Editing a nanobody against a Rieske domain-containing protein

The target was a Rieske domain-containing protein from unclassified candidate division NC10, possibly a single domain of it: MARLVKVGDINELTPGQGKLVQVDGQDIALFNVNGTYYAMGAVCPHEEGPLHEGEVDGDTIICPWHSYDFNVKTGECSVDSELRVTTYVVKTEGKDLLIEVA

The starting binder was a 120-residue nanobody (VHH): QLQLVESGGGLVQPGGSLRLSCEASGFTISLRDMGWYRQAPGKQRELVAYIDTDGDTDYADSVKGRFTISRDNAKNTVYLQMNSLRPEDTAIYYCAKVHGDYGEEGNAFWGKGTPVTVSS

Backbone model:
Amino acid sequence: MARLVKVGDINELTPGQGKLVQVDGQDIALFNVNGTYYAMGAVCPHEEGPLHEGEVDGDTIICPWHSYDFNVKTGECSVDSELRVTTYVVKTEGKDLLIEVA
Amino acid sequence: QLQLVESGGGLVQPGGSLRLSCEASGFTISLRDMGWYRQAPGKQRELVAYIDTDGDTDYADSVKGRFTISRDNAKNTVYLQMNSLRPEDTAIYYCAKVHGDYGEEGNAFWGKGTPVTVSS
């Protein structure tokens, strides 16, 4: 059954900013993309770079280590179809940020 | 969707010049390592020129002093100025969004290519 887990406050994450959170033992990166919040696995599948530290460019997150980029909506890498990160549904309730997990 | 569109290729005499352009859409070129590659008939695709996010450049030895990579961030466009062209520069030239250390390994996102022919 899906459940919602509070992971922060909207005021803690400004546009263009990423943040690392942990839910059920999983490292998850949160991003504010022009006022919309997205979540994906925080570990880059290329060589484990920290995606939460990545730069936001439109709908993509650029891994800071080797510049592999991932779409925040789909988790897909633009340059390698075999690289993908898990995405999570993010919801807001008032000022609370929540992630939907299984 | 990501797109790279090269233009400016054509037929030119030895000693001539061409300026290639590569317009990017769907991503910001200043946040990426970018490069120009070329592929001559029957040969492997090879790096010609590279520009990183800091604006530092590198070139294949065969083109140093003759080719210059540059970019215009406001137009989201990468250029290759090719001077003193030689018949051995004949190839299809590809713009690329490059990943990996110094742009020498790993996958790249490729443009469609623009043909350059250098002959008398």

All structures and binding effects described here were predicted by computation, and none was measured. Numbering runs sequentially along each chain rather than following an antibody scheme.

The site combined target strands carrying E55, D57, T60, I62, S67, Y68 and D69 with loops that included H66, S78 and V79. In the binder's CDR1, T28 hydrogen-bonded to target D57, and L31 lay against target E55, D57 and I62. Binder R32 formed salt bridges with target D57 and D69, hydrogen-bonded to T60 and rested on I62. In CDR3, K97 engaged target D69 and S78, H99 covered target S67, Y68 and V79, and G100 bonded backbone to backbone with target H66. Framework L2 leaned on target S78.

Each step edited the best binder so far, called the reference, and was compared with it.

1. Scoring L to H at position 31 suggested poorer binding to the target. The CDR1 leucine had rested against target E55, D57 and I62, whereas the histidine variant could not be placed reliably. A polar ring may suit the nonpolar surface of I62 less well. The starting design remained the reference.

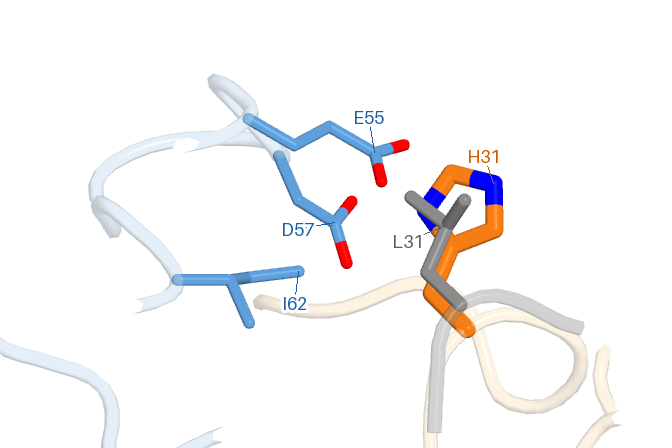
L to H at position 31 near target E55, D57 and I62, with the old side chain gray, the new one orange and target residues blue. Each close-up shows one of several predicted models, with close polar atoms joined by dashes; the discussion ignores those that don't recur across predictions.

2. As a result of T to Y at position 28, predicted affinity decreased. The threonine had hydrogen-bonded to target D57 through both backbone and side chain, and the variant had no dependable pose. Tyrosine holds its hydroxyl much farther from the backbone, probably too far to preserve that arrangement. The edit was dropped.

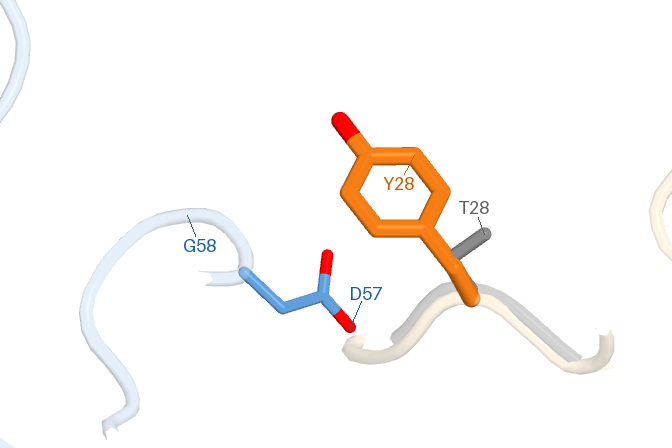
T to Y at position 28, overlaid on the earlier pose, with target D57 and G58.

3. In the presence of F to K at position 27 and D to H at position 101, modelled binding appeared diminished. F27 in CDR1 had only grazed target D57, and D101 in CDR3 had no lasting partner. Those contacts did not explain the loss, and the variant's placement was uncertain. Neither edit was kept.

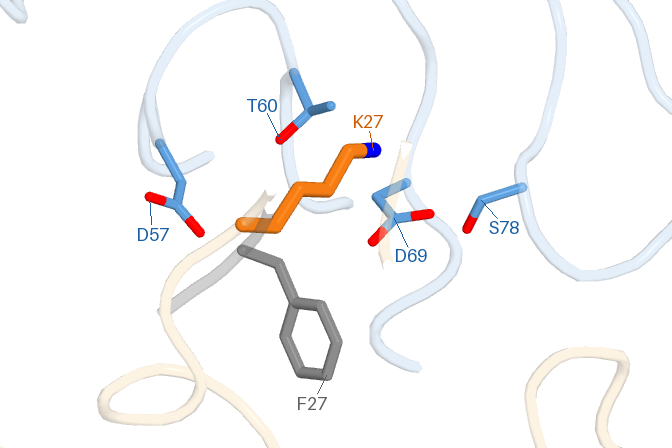
F to K at position 27, overlaid on the earlier pose, with target D57, T60, D69 and S78.

4. Following D to P at position 101 and N to P at position 107, the binder was predicted to bind more weakly. Of these CDR3 residues, only N107 had even brushed the target, at Y68. No reliable pose emerged. Proline restricts the backbone and removes its amide hydrogen, so either edit might have distorted the loop. The reference stood.

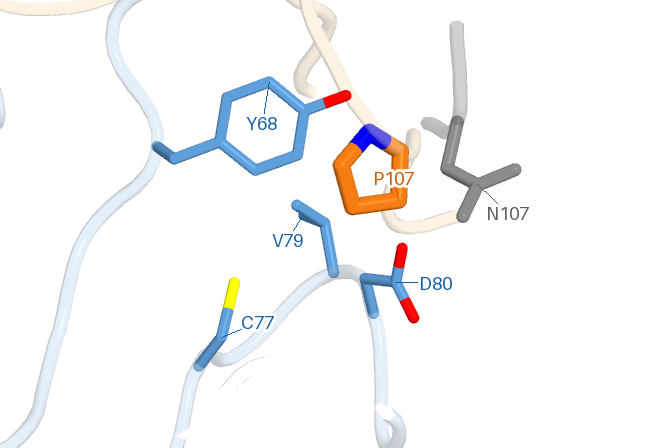
N to P at position 107, overlaid on the earlier pose, with target Y68, C77, V79 and D80.

5. Computed against the reference, T to K at position 28 with L to N at position 31 was negative for binding. The pair removed the hydroxyl that bonded to target D57 and the leucine that covered target E55, D57 and I62. Lysine might seem suited to this acidic patch, but no trustworthy pose showed it pairing there. Both edits were discarded, their separate effects unknown.

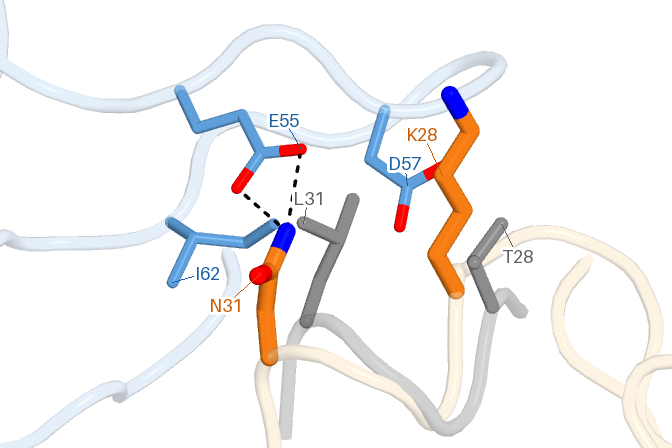
L to N at position 31 and T to K at position 28, with target E55, D57 and I62.

6. When N to V at position 107 was introduced, the modelled complex was weaker. The asparagine had made only glancing contact with target Y68, and the valine could not be located with confidence. Asparagine's amide or backbone preferences may have mattered more than that contact implied. Binder N107 stayed.

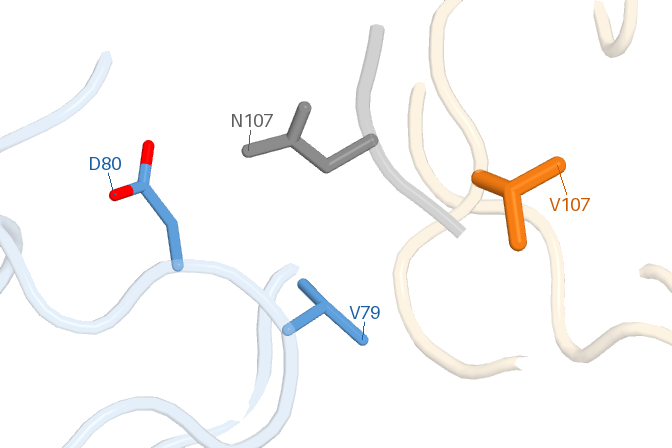
N to V at position 107, overlaid on the earlier pose, with target V79 and D80.

7. Scoring F to S at position 27 with N to D at position 107 suggested poorer binding. The original residues had merely skimmed target D57 and Y68, respectively, and the new pose was uncertain. Losing the aromatic ring might have loosened CDR1, or the added charge might have been repelled by target D80. The pair was set aside.

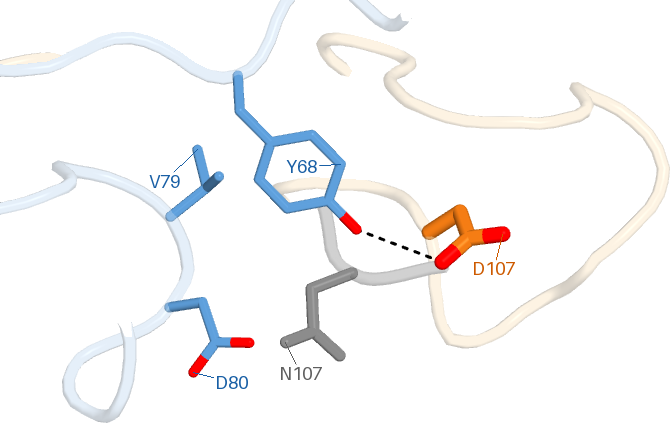
N to D at position 107, with target Y68, V79 and D80.

8. As a result of L to V at position 31, computed affinity decreased. The variant gave no dependable contacts to compare with leucine's on target E55, D57 and I62. Valine is also nonpolar but is shorter and branches nearer the backbone, so reach and shape probably counted here. Leucine was retained.

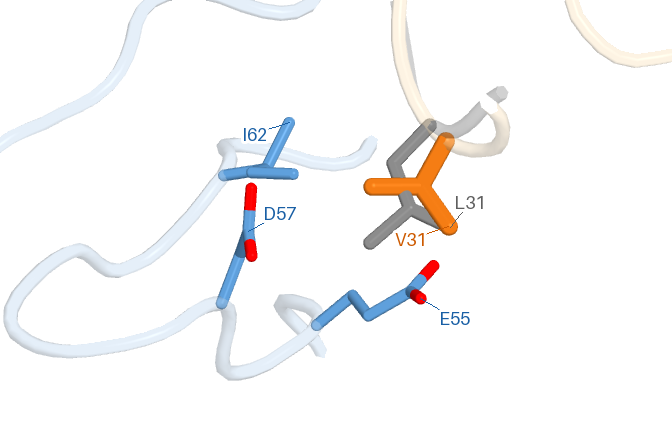
L to V at position 31, with target E55, D57 and I62.

9. In the presence of L to F at position 31 and F to Y at position 109, predicted binding appeared diminished. No convincing pose was obtained. A bulky ring may have fitted poorly in leucine's place against target E55, D57 and I62. Alternatively, the added hydroxyl may have disturbed CDR3 where F109 had lightly touched target S78 and V79. Neither edit went forward.

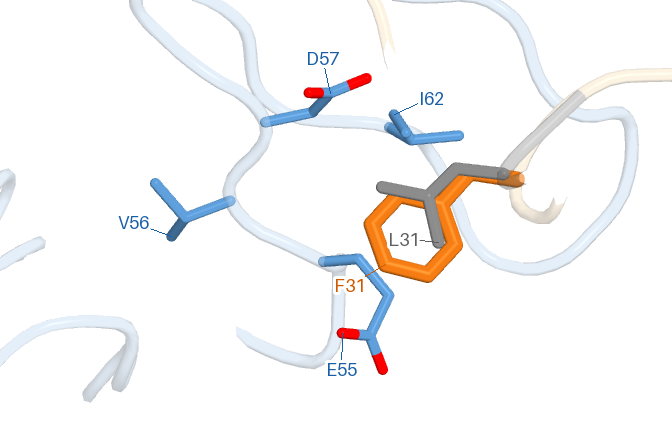
L to F at position 31, with target E55, V56, D57 and I62.

10. Following T to Y at position 28 and K to Y at position 97, the binder was expected to bind more weakly. K97 had formed a salt bridge with target D69 and a hydrogen bond to S78, and the variant's placement was unresolved. Tyrosine cannot supply that charge, but the edit at position 28 had already lost alone, so the cost of replacing lysine was not isolated. The starting design was still the reference.

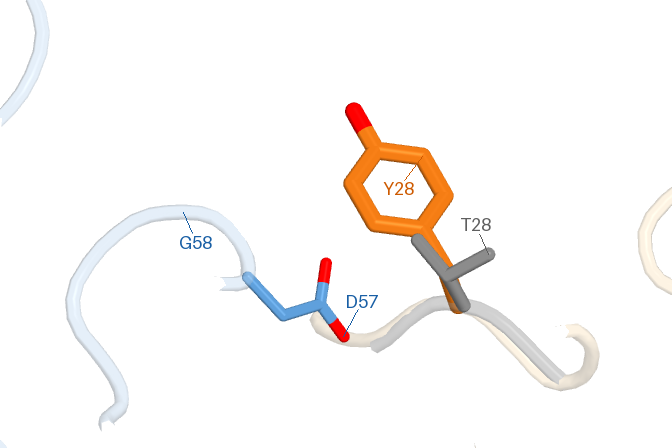
T to Y at position 28, overlaid on the earlier pose, with target D57 and G58.

11. Computed against the reference, H to I at position 99 was positive for binding. Isoleucine sat against target S67, Y68 and V79, just as histidine had. A nonpolar side chain plausibly matched the tyrosine ring and valine better. The gain came despite the loss of the backbone hydrogen bond between binder G100 and target H66, and this variant became the reference.

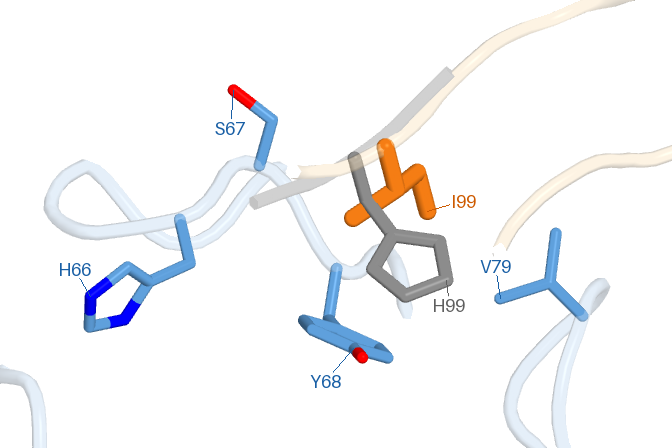
H to I at position 99, with target H66, S67, Y68 and V79.

12. When D to L at position 33 and G to D at position 100 were introduced, the predicted complex was tighter. Position 33 in CDR1 had no persistent target contact before or after, and position 100 only grazed target H66 in either form. The contacts therefore left the gain unexplained. Both edits were carried forward.

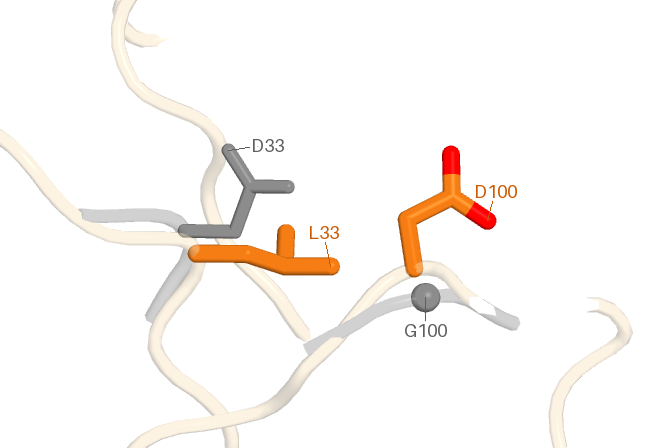
G to D at position 100 and D to L at position 33, with no target residue close enough to be drawn.

13. Scoring Y to G at position 102 suggested better binding to the target. The CDR3 tyrosine had brushed target E47, while glycine made no consistent contact. Removing a large, little-used side chain may have let the loop settle more easily, although no new contact showed this. The edit joined the reference.

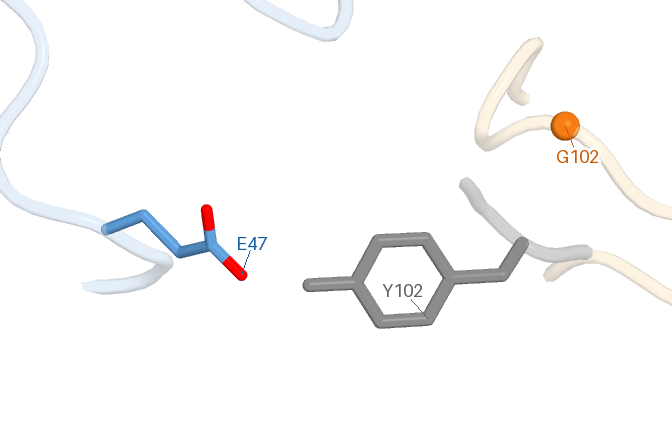
Y to G at position 102, with target E47.

14. As a result of I to V at position 29 and I to V at position 99, predicted affinity increased. Neither residue at position 29 held a steady contact. V99 kept target Y68 and V79 but gave up S67, and binder L31 lost target I62. Meanwhile, binder D100 gained a backbone-to-backbone hydrogen bond with target H66, and binder D101 gained a hydrogen bond to target H46. The smaller residue at 99 may have let CDR3 reseat, but neither edit was tested alone. Both were kept.

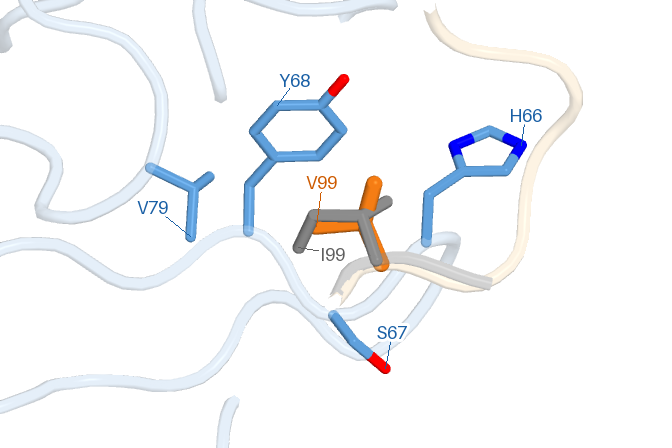
I to V at position 99, with target H66, S67, Y68 and V79.

15. In the presence of L to D at position 31, modelled binding appeared greatly diminished. Leucine had still been lying against target E55 and D57, and the aspartate variant could not be positioned reliably. A carboxylate beside those acidic residues likely added repulsion to the loss of packing. The reference was unchanged.

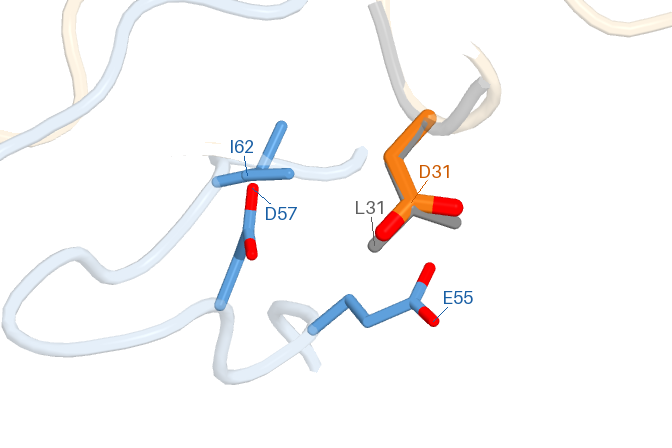
L to D at position 31, overlaid on the earlier pose, with target E55, D57 and I62.

16. Following V to A at position 99 and D to G at position 100, the binder was predicted to bind more weakly. A99 still met target Y68 and V79, and G100 kept the backbone bond to target H66, but aspartate's packing against H66 was gone. Binder D101 also lost its hydrogen bond to target H46, while binder N107 gained packing on target Y68. The smaller residues may have supported the loop less well. Both edits were rejected.

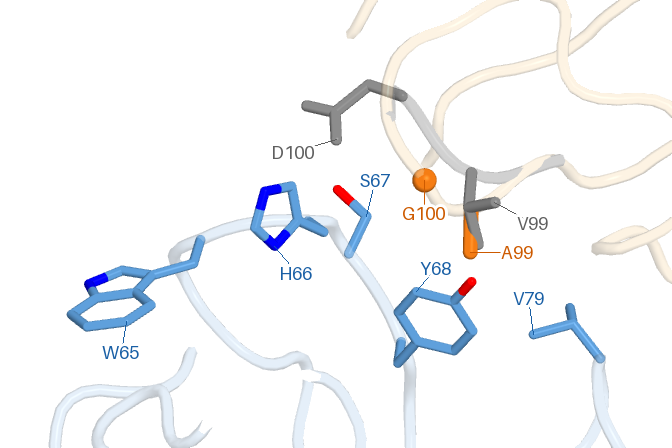
V to A at position 99 and D to G at position 100, with target W65, H66, S67, Y68 and V79.

The best design was the reference from step 14, with far better predicted binding than the start. It differed by V29, L33, V99, D100 and G102: QLQLVESGGGLVQPGGSLRLSCEASGFTVSLRLMGWYRQAPGKQRELVAYIDTDGDTDYADSVKGRFTISRDNAKNTVYLQMNSLRPEDTAIYYCAKVVDDGGEEGNAFWGKGTPVTVSS

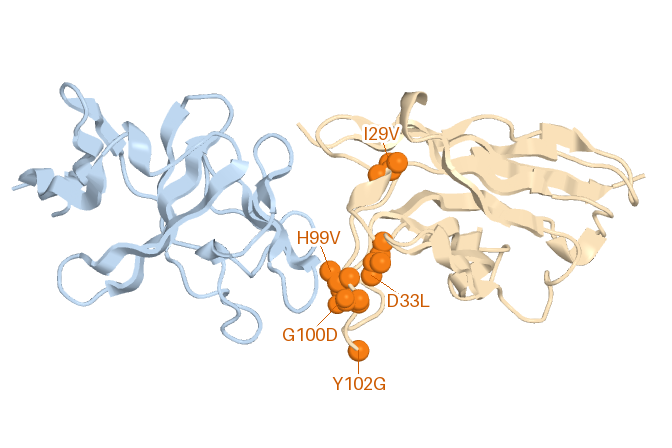
The whole final complex, with the target pale blue, the binder pale orange and side chains that differ from the start as orange spheres.

Against the target's acidic strands, the predictions favored a small hydrogen-bonding residue at binder position 28 and leucine at 31. Positively charged binder R32 and K97 supplied the salt bridges, although neither was edited alone. Against target Y68 and V79, a compact, branched, nonpolar side chain at binder position 99 was favored.

In the best model, binder D100 and D101 hydrogen-bonded to target H66 and H46, respectively, though D101 sat near the like charge of target E47. Binder N107 hydrogen-bonded to target Y68, binder F109 rested on target S78, and glycine was preferred to tyrosine at 102. The predictions argued against tyrosine at 28, valine at 107, trimming 99 and 100 together, and every replacement tried at 31, above all aspartate.